The target is the septum formation protein Maf from Rhodobacterales.

Target sequence: MLCADTTVALGRRILGKPADEAEARRFLDLLSGRRHRVYTAVAVKTGDTIRERLVESRVRMKPLFPTERDGYLATGDWQGKAGGYSIQGPAGAFIPWISGSYTAIVGLPMAETAQLLQAAGLRIWGAA

Starting nanobody, numbered sequentially along the chain: EVQLVESGGGLVQPGGSLRLSCAASGGTSSTSETGWFRQAPGKEREFVAAIRWSDGGTAYADSVKGRFTISADNSKNTAYLQMNSLKPEDTAVYYCAKIDGIDVIDWGQGTLVTVSS

All structures and binding effects described here are computed predictions, and none is an experimental finding.

The first variant carries G101L in the binder's CDR3, and its predicted affinity is lower than that of the starting design, our initial reference. Gly101 only grazes target Lys62, and with leucine the binder cannot be placed reliably. Leucine adds bulk and restricts the backbone, but the contacts do not show whether either matters here.

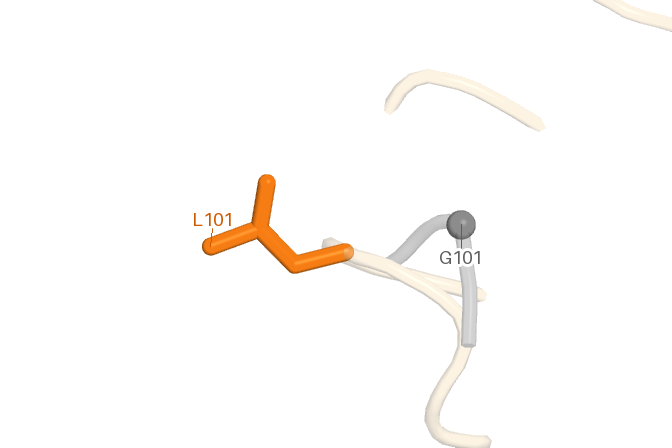
G101L is overlaid on the earlier pose, with the old side chain gray and the new one orange; target residues, blue in close-ups, are too distant to appear. The close-ups each come from a single predicted structure, whose polar contacts are dashed; the text goes by what most predictions agree on, which may be fewer bonds.

The variant with A59V in CDR2 and D103E in CDR3 is predicted to be a weaker binder than the reference. Binder Ala59 rests against target Phe65, and binder Asp103 forms a salt bridge with target Arg60. Both substitutions keep the chemical class while enlarging the side chain, which may upset a close fit. The variant has no dependable pose, and neither change can be blamed individually.

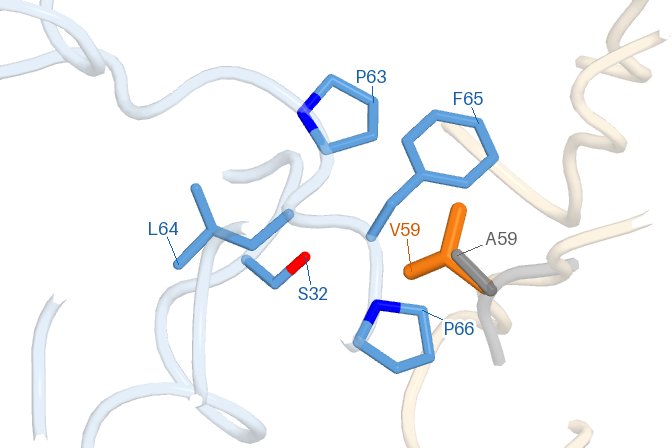
A59V is shown with target Ser32, Pro63, Leu64, Phe65 and Pro66.

With I102T in CDR3, the modelled complex holds together less tightly than the reference. Ile102 lies against Pro96 in a target loop, while the position of the threonine variant is uncertain. Threonine is also branched, but it is smaller and polar, so it probably covers the nonpolar proline ring less well.

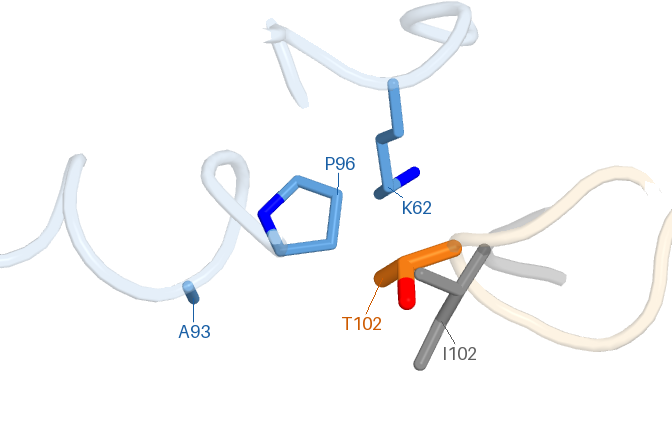
I102T is shown with target Lys62, Ala93 and Pro96.

I99T, also in CDR3, leaves the binder's predicted hold on the target tighter, and this variant becomes the reference. Neither isoleucine nor threonine makes a lasting target contact here. Elsewhere, the backbone of binder Ile102 gains a hydrogen bond to target Arg60, while binder Glu46 loses its salt bridge to target Arg34. The benefit may be indirect, arising from the way CDR3 settles against the target.

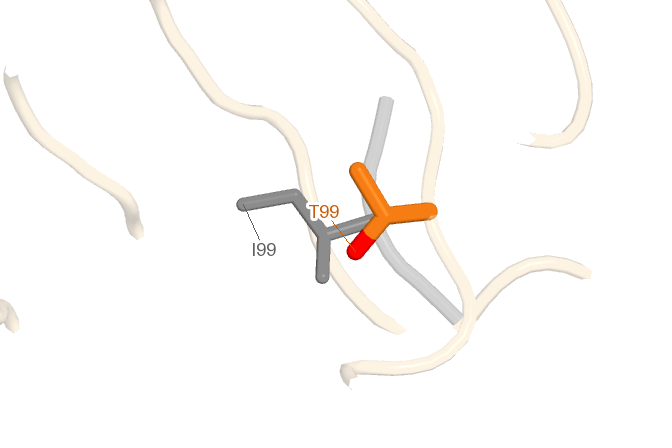
I99T is shown with no target residue near enough to draw.

The computed outcome of G57T in CDR2 is a large loss of binding. Gly57 just brushes target Phe65, and the threonine variant finds no convincing placement. One possible reason is that threonine branches right beside the backbone, where this site may have little room.

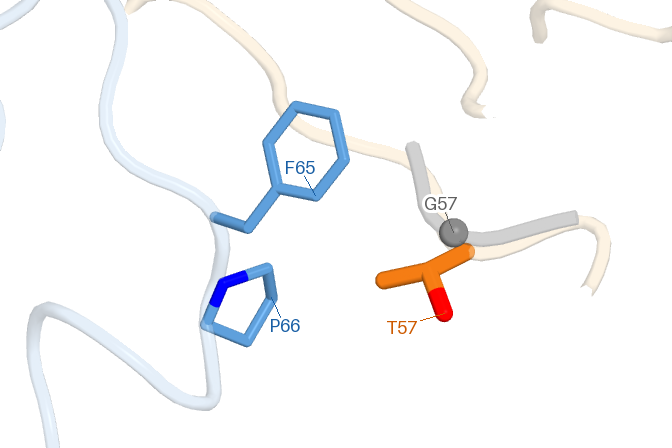
G57T is shown with target Phe65 and Pro66.

Checked in silico, R52L in CDR2 together with I102E in CDR3 looks like a major downgrade. In the reference, binder Arg52 lies against target Phe65, while binder Ile102 meets target Pro96 with its side chain and target Arg60 with its backbone. The pair removes a long side chain suited to an aromatic face and puts a charge at a nonpolar contact. Either could hurt, and no reliable pose emerges.

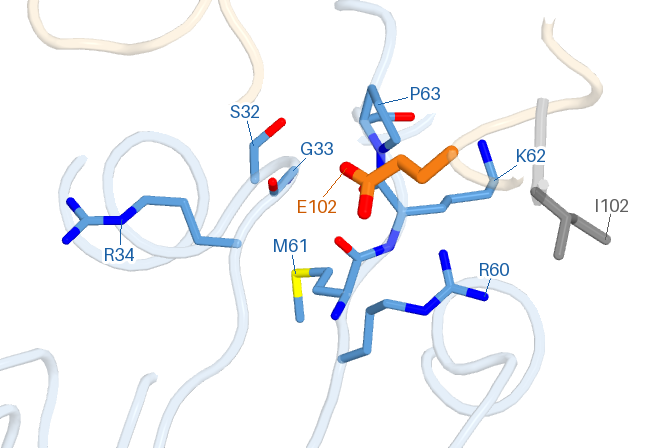
I102E is overlaid on the earlier pose, with target residues including Arg34, Arg60, Lys62 and Pro63.

Predicted affinity after A59G is sharply reduced. The substitution removes the methyl group with which binder Ala59 can touch target Phe65, and the binding arrangement becomes uncertain. Glycine may cost both this small nonpolar contact and some of the stiffness of CDR2.

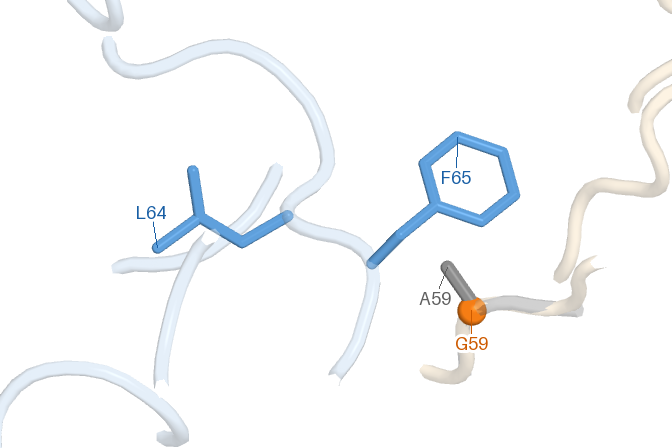
A59G is overlaid on the earlier pose beside target Leu64 and Phe65.

The variant combining E33A in CDR1 with R52T in CDR2 is expected to be a far weaker binder than the reference. Binder Glu33 and Arg52 both press against target Phe65. Shortening them together plausibly leaves the ring poorly covered, although there is no trustworthy pose to confirm this and their separate effects are unknown.

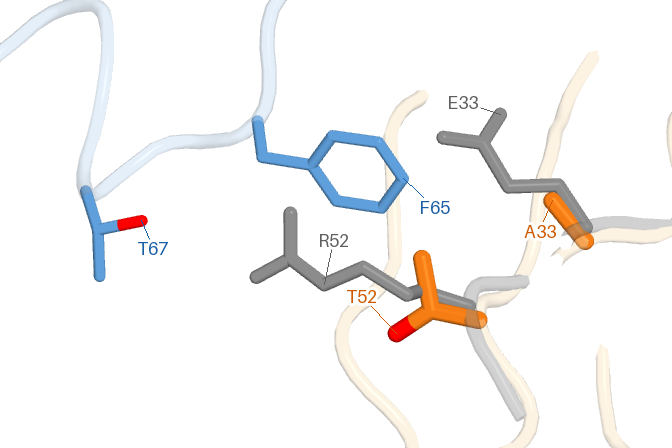
R52T and E33A are overlaid on the earlier pose beside target Phe65 and Thr67.

With G101P and I102E in CDR3, the complex is predicted to be much less tight than the reference. Binder Gly101 lightly touches target Lys62 and Pro63, and its neighbour Ile102 engages target Arg60 and Pro96. The new contacts cannot be assigned. Proline may constrain the loop unfavorably, and glutamate is a poor chemical match for a proline ring. I102E has now appeared in two heavy losses, each time with another substitution.

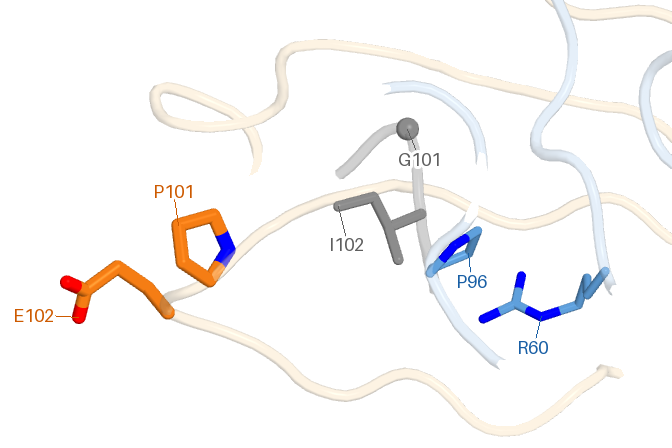
I102E and G101P are overlaid on the earlier pose beside target Arg60 and Pro96.

E33N in CDR1 with G101L in CDR3 leaves the modelled hold on the target tighter, so both join I99T in the reference. Leu101 now packs against target Pro63 and Phe65, nonpolar partners that suit it, while Asn33 only skims the Phe65 ring that Glu33 pressed against. Binder Phe47 loses its contact with target Gly33, and binder Asp103 loses its salt bridge to target Arg60.

Recall that G101L alone is unfavorable in the starting design. Its value therefore seems to depend on context: the shorter residue at 33 may make room for it, or Thr99 may position the loop differently. These variants cannot separate those explanations or give leucine sole credit.

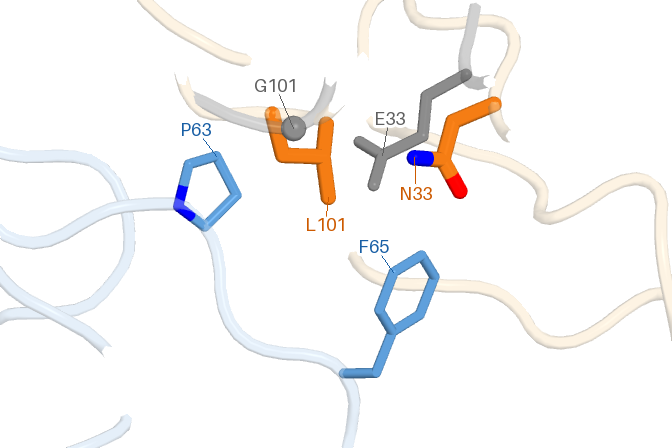
G101L and E33N are shown with target Pro63 and Phe65.

The predicted outcome of L101R with I102V in CDR3 is a large loss of binding. In the reference, these neighbours lie on nonpolar target side chains, Leu101 on Pro63 and Phe65, and Ile102 on Pro96. Arginine brings a charge to that surface, and valine shortens the reach toward Pro96. Both are plausible costs, but the variant has no settled pose in which to examine them.

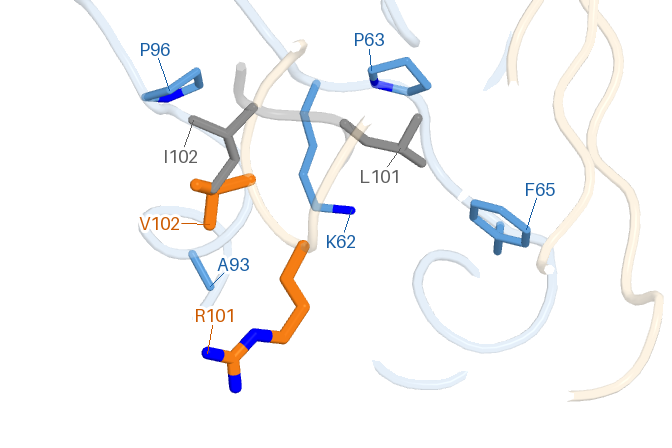
I102V and L101R are shown with target Lys62, Pro63, Phe65, Ala93 and Pro96.

Evaluated computationally, G57E in CDR2 looks like an upgrade, and it is carried into the reference. Where glycine hardly reaches target Phe65, Glu57 lies along target Phe65, Pro66 and Thr67, and it hydrogen bonds to both the backbone and the side chain of Thr67. Its methylene groups offer packing surface, and its carboxylate accepts hydrogen bonds. Unlike threonine, it is unbranched near the backbone, which may explain their opposite outcomes.

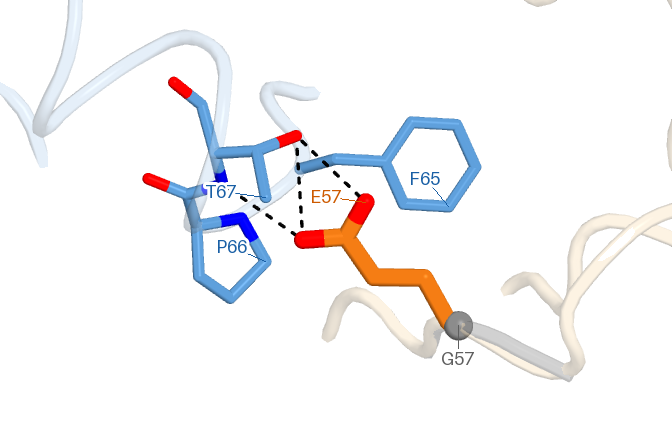
G57E is shown with target Phe65, Pro66 and Thr67.

Computed affinity after R52L and E57H, both in CDR2, is greatly reduced. This variant replaces the arginine that lies on target Phe65 and the glutamate that bonds to target Thr67, and it cannot be docked with confidence. Histidine is unlikely to reproduce the geometry of the carboxylate, but its share of the loss cannot be separated from that of leucine.

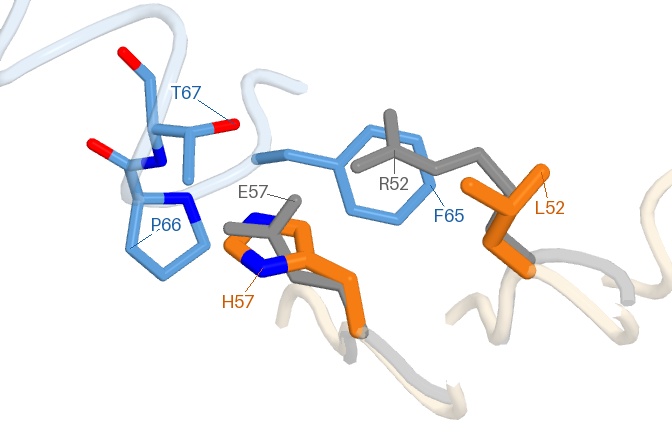
E57H and R52L are overlaid on the earlier pose beside target Phe65, Pro66 and Thr67.

The R52E variant is predicted to be a weaker binder than the reference. Glutamate at this CDR2 position still lies against target Phe65, as arginine does, so the contacts alone do not explain the drop. Arginine's positive group may interact better with the aromatic ring, or a new negative charge may sit poorly in the same loop as binder Glu57.

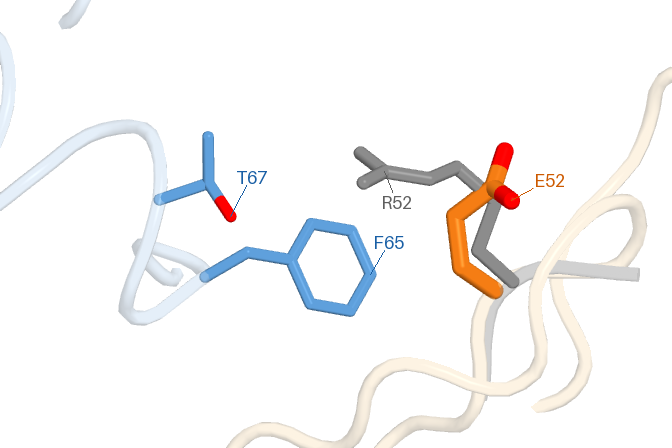
R52E is shown with target Phe65 and Thr67.

With T31S in CDR1 and I105D in CDR3, the modelled complex is about as tight as the reference. Neither binder position touches the target consistently, before or after substitution, which fits the lack of effect. The pair is not carried forward.

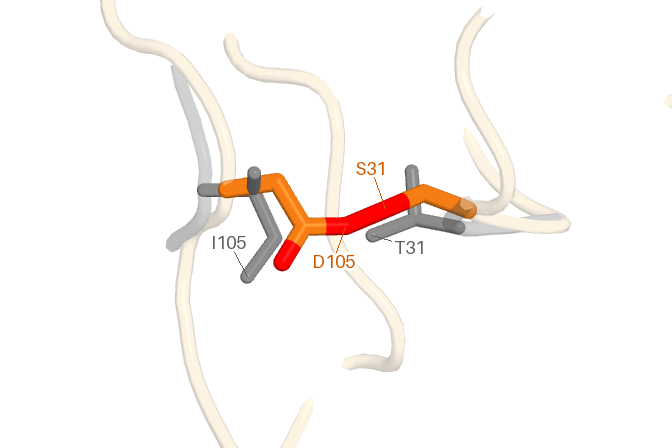
T31S and I105D are shown with no target residue near enough to draw.

E57R leaves the binder's predicted hold far looser. Glu57 runs along target Phe65, Pro66 and Thr67, whereas the arginine variant has no credible placement. Arginine is also long and unbranched near the backbone, but its tip is positive and donates hydrogen bonds. Length alone thus seems insufficient, and the site at target Thr67 probably calls for an acceptor.

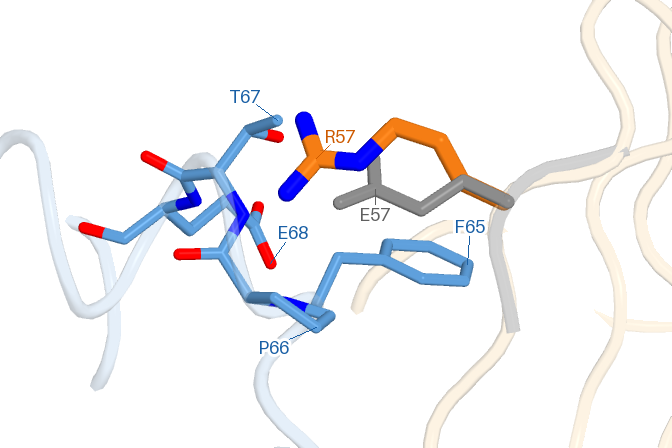
E57R is overlaid on the earlier pose beside target Phe65, Pro66, Thr67 and Glu68.

The expected outcome of I105D alone is no real change in binding, and the reference stays as it is. Neither residue at this CDR3 position keeps contact with the target, so even a switch from nonpolar to charged is tolerated. Comparison with the earlier pair suggests that T31S also has little effect.

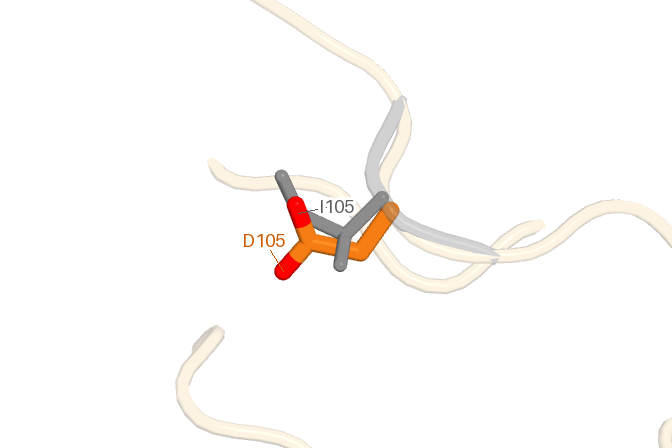
I105D is shown with no target residue close enough to appear.

The best design overall carries E33N, G57E, I99T and G101L. It is predicted to bind far better than the starting design, and its interface is modelled with confidence.

Final sequence: EVQLVESGGGLVQPGGSLRLSCAASGGTSSTSNTGWFRQAPGKEREFVAAIRWSDGETAYADSVKGRFTISADNSKNTAYLQMNSLKPEDTAVYYCAKTDLIDVIDWGQGTLVTVSS

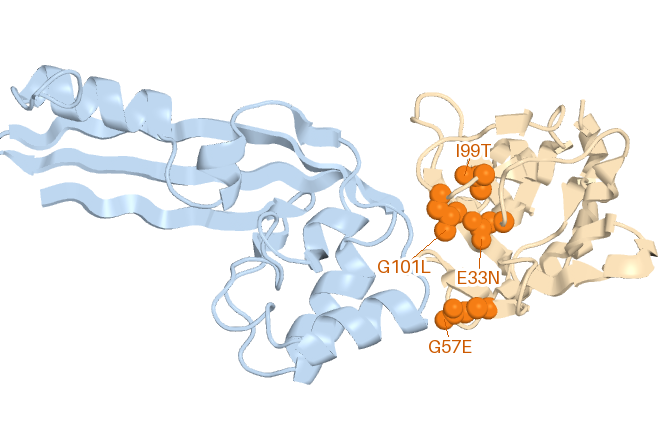
The final complex is shown with the target pale blue, the binder pale orange and the side chains that differ from the start as orange spheres.

The predictions favor a binder that surrounds the target loop containing Pro63 and Phe65. In the final model, binder Asn33, Arg52, Glu57, Ala59 and Leu101 all lie against Phe65, while binder Phe47 and Leu101 cover Pro63. Arginine is preferred at 52 and a small nonpolar alanine at 59. Leucine is favored at 101 in the company of Asn33 and Thr99, the latter apparently helping without a steady contact of its own.

Around this core, binder position 57 does best with glutamate, which can both pack and accept hydrogen bonds from target Thr67. Position 102 does best with isoleucine, its side chain on target Pro96 and its backbone bonded to target Arg60. Binder framework Lys65 keeps a salt bridge with target Asp29 despite the nearby positive charge of target Arg69, though no variant tests its importance. Some other salt bridges disappear as predicted binding improves, so they need not all be preserved.

The predictions argue against threonine or arginine at binder position 57, glycine at 59, glutamate at 52 and threonine at 102. Charges at 101 or 102 also look unfavorable, although that evidence comes only from paired substitutions. Above all, they favor close packing around target Phe65, supported by well-placed hydrogen bonds to target Thr67 and Arg60.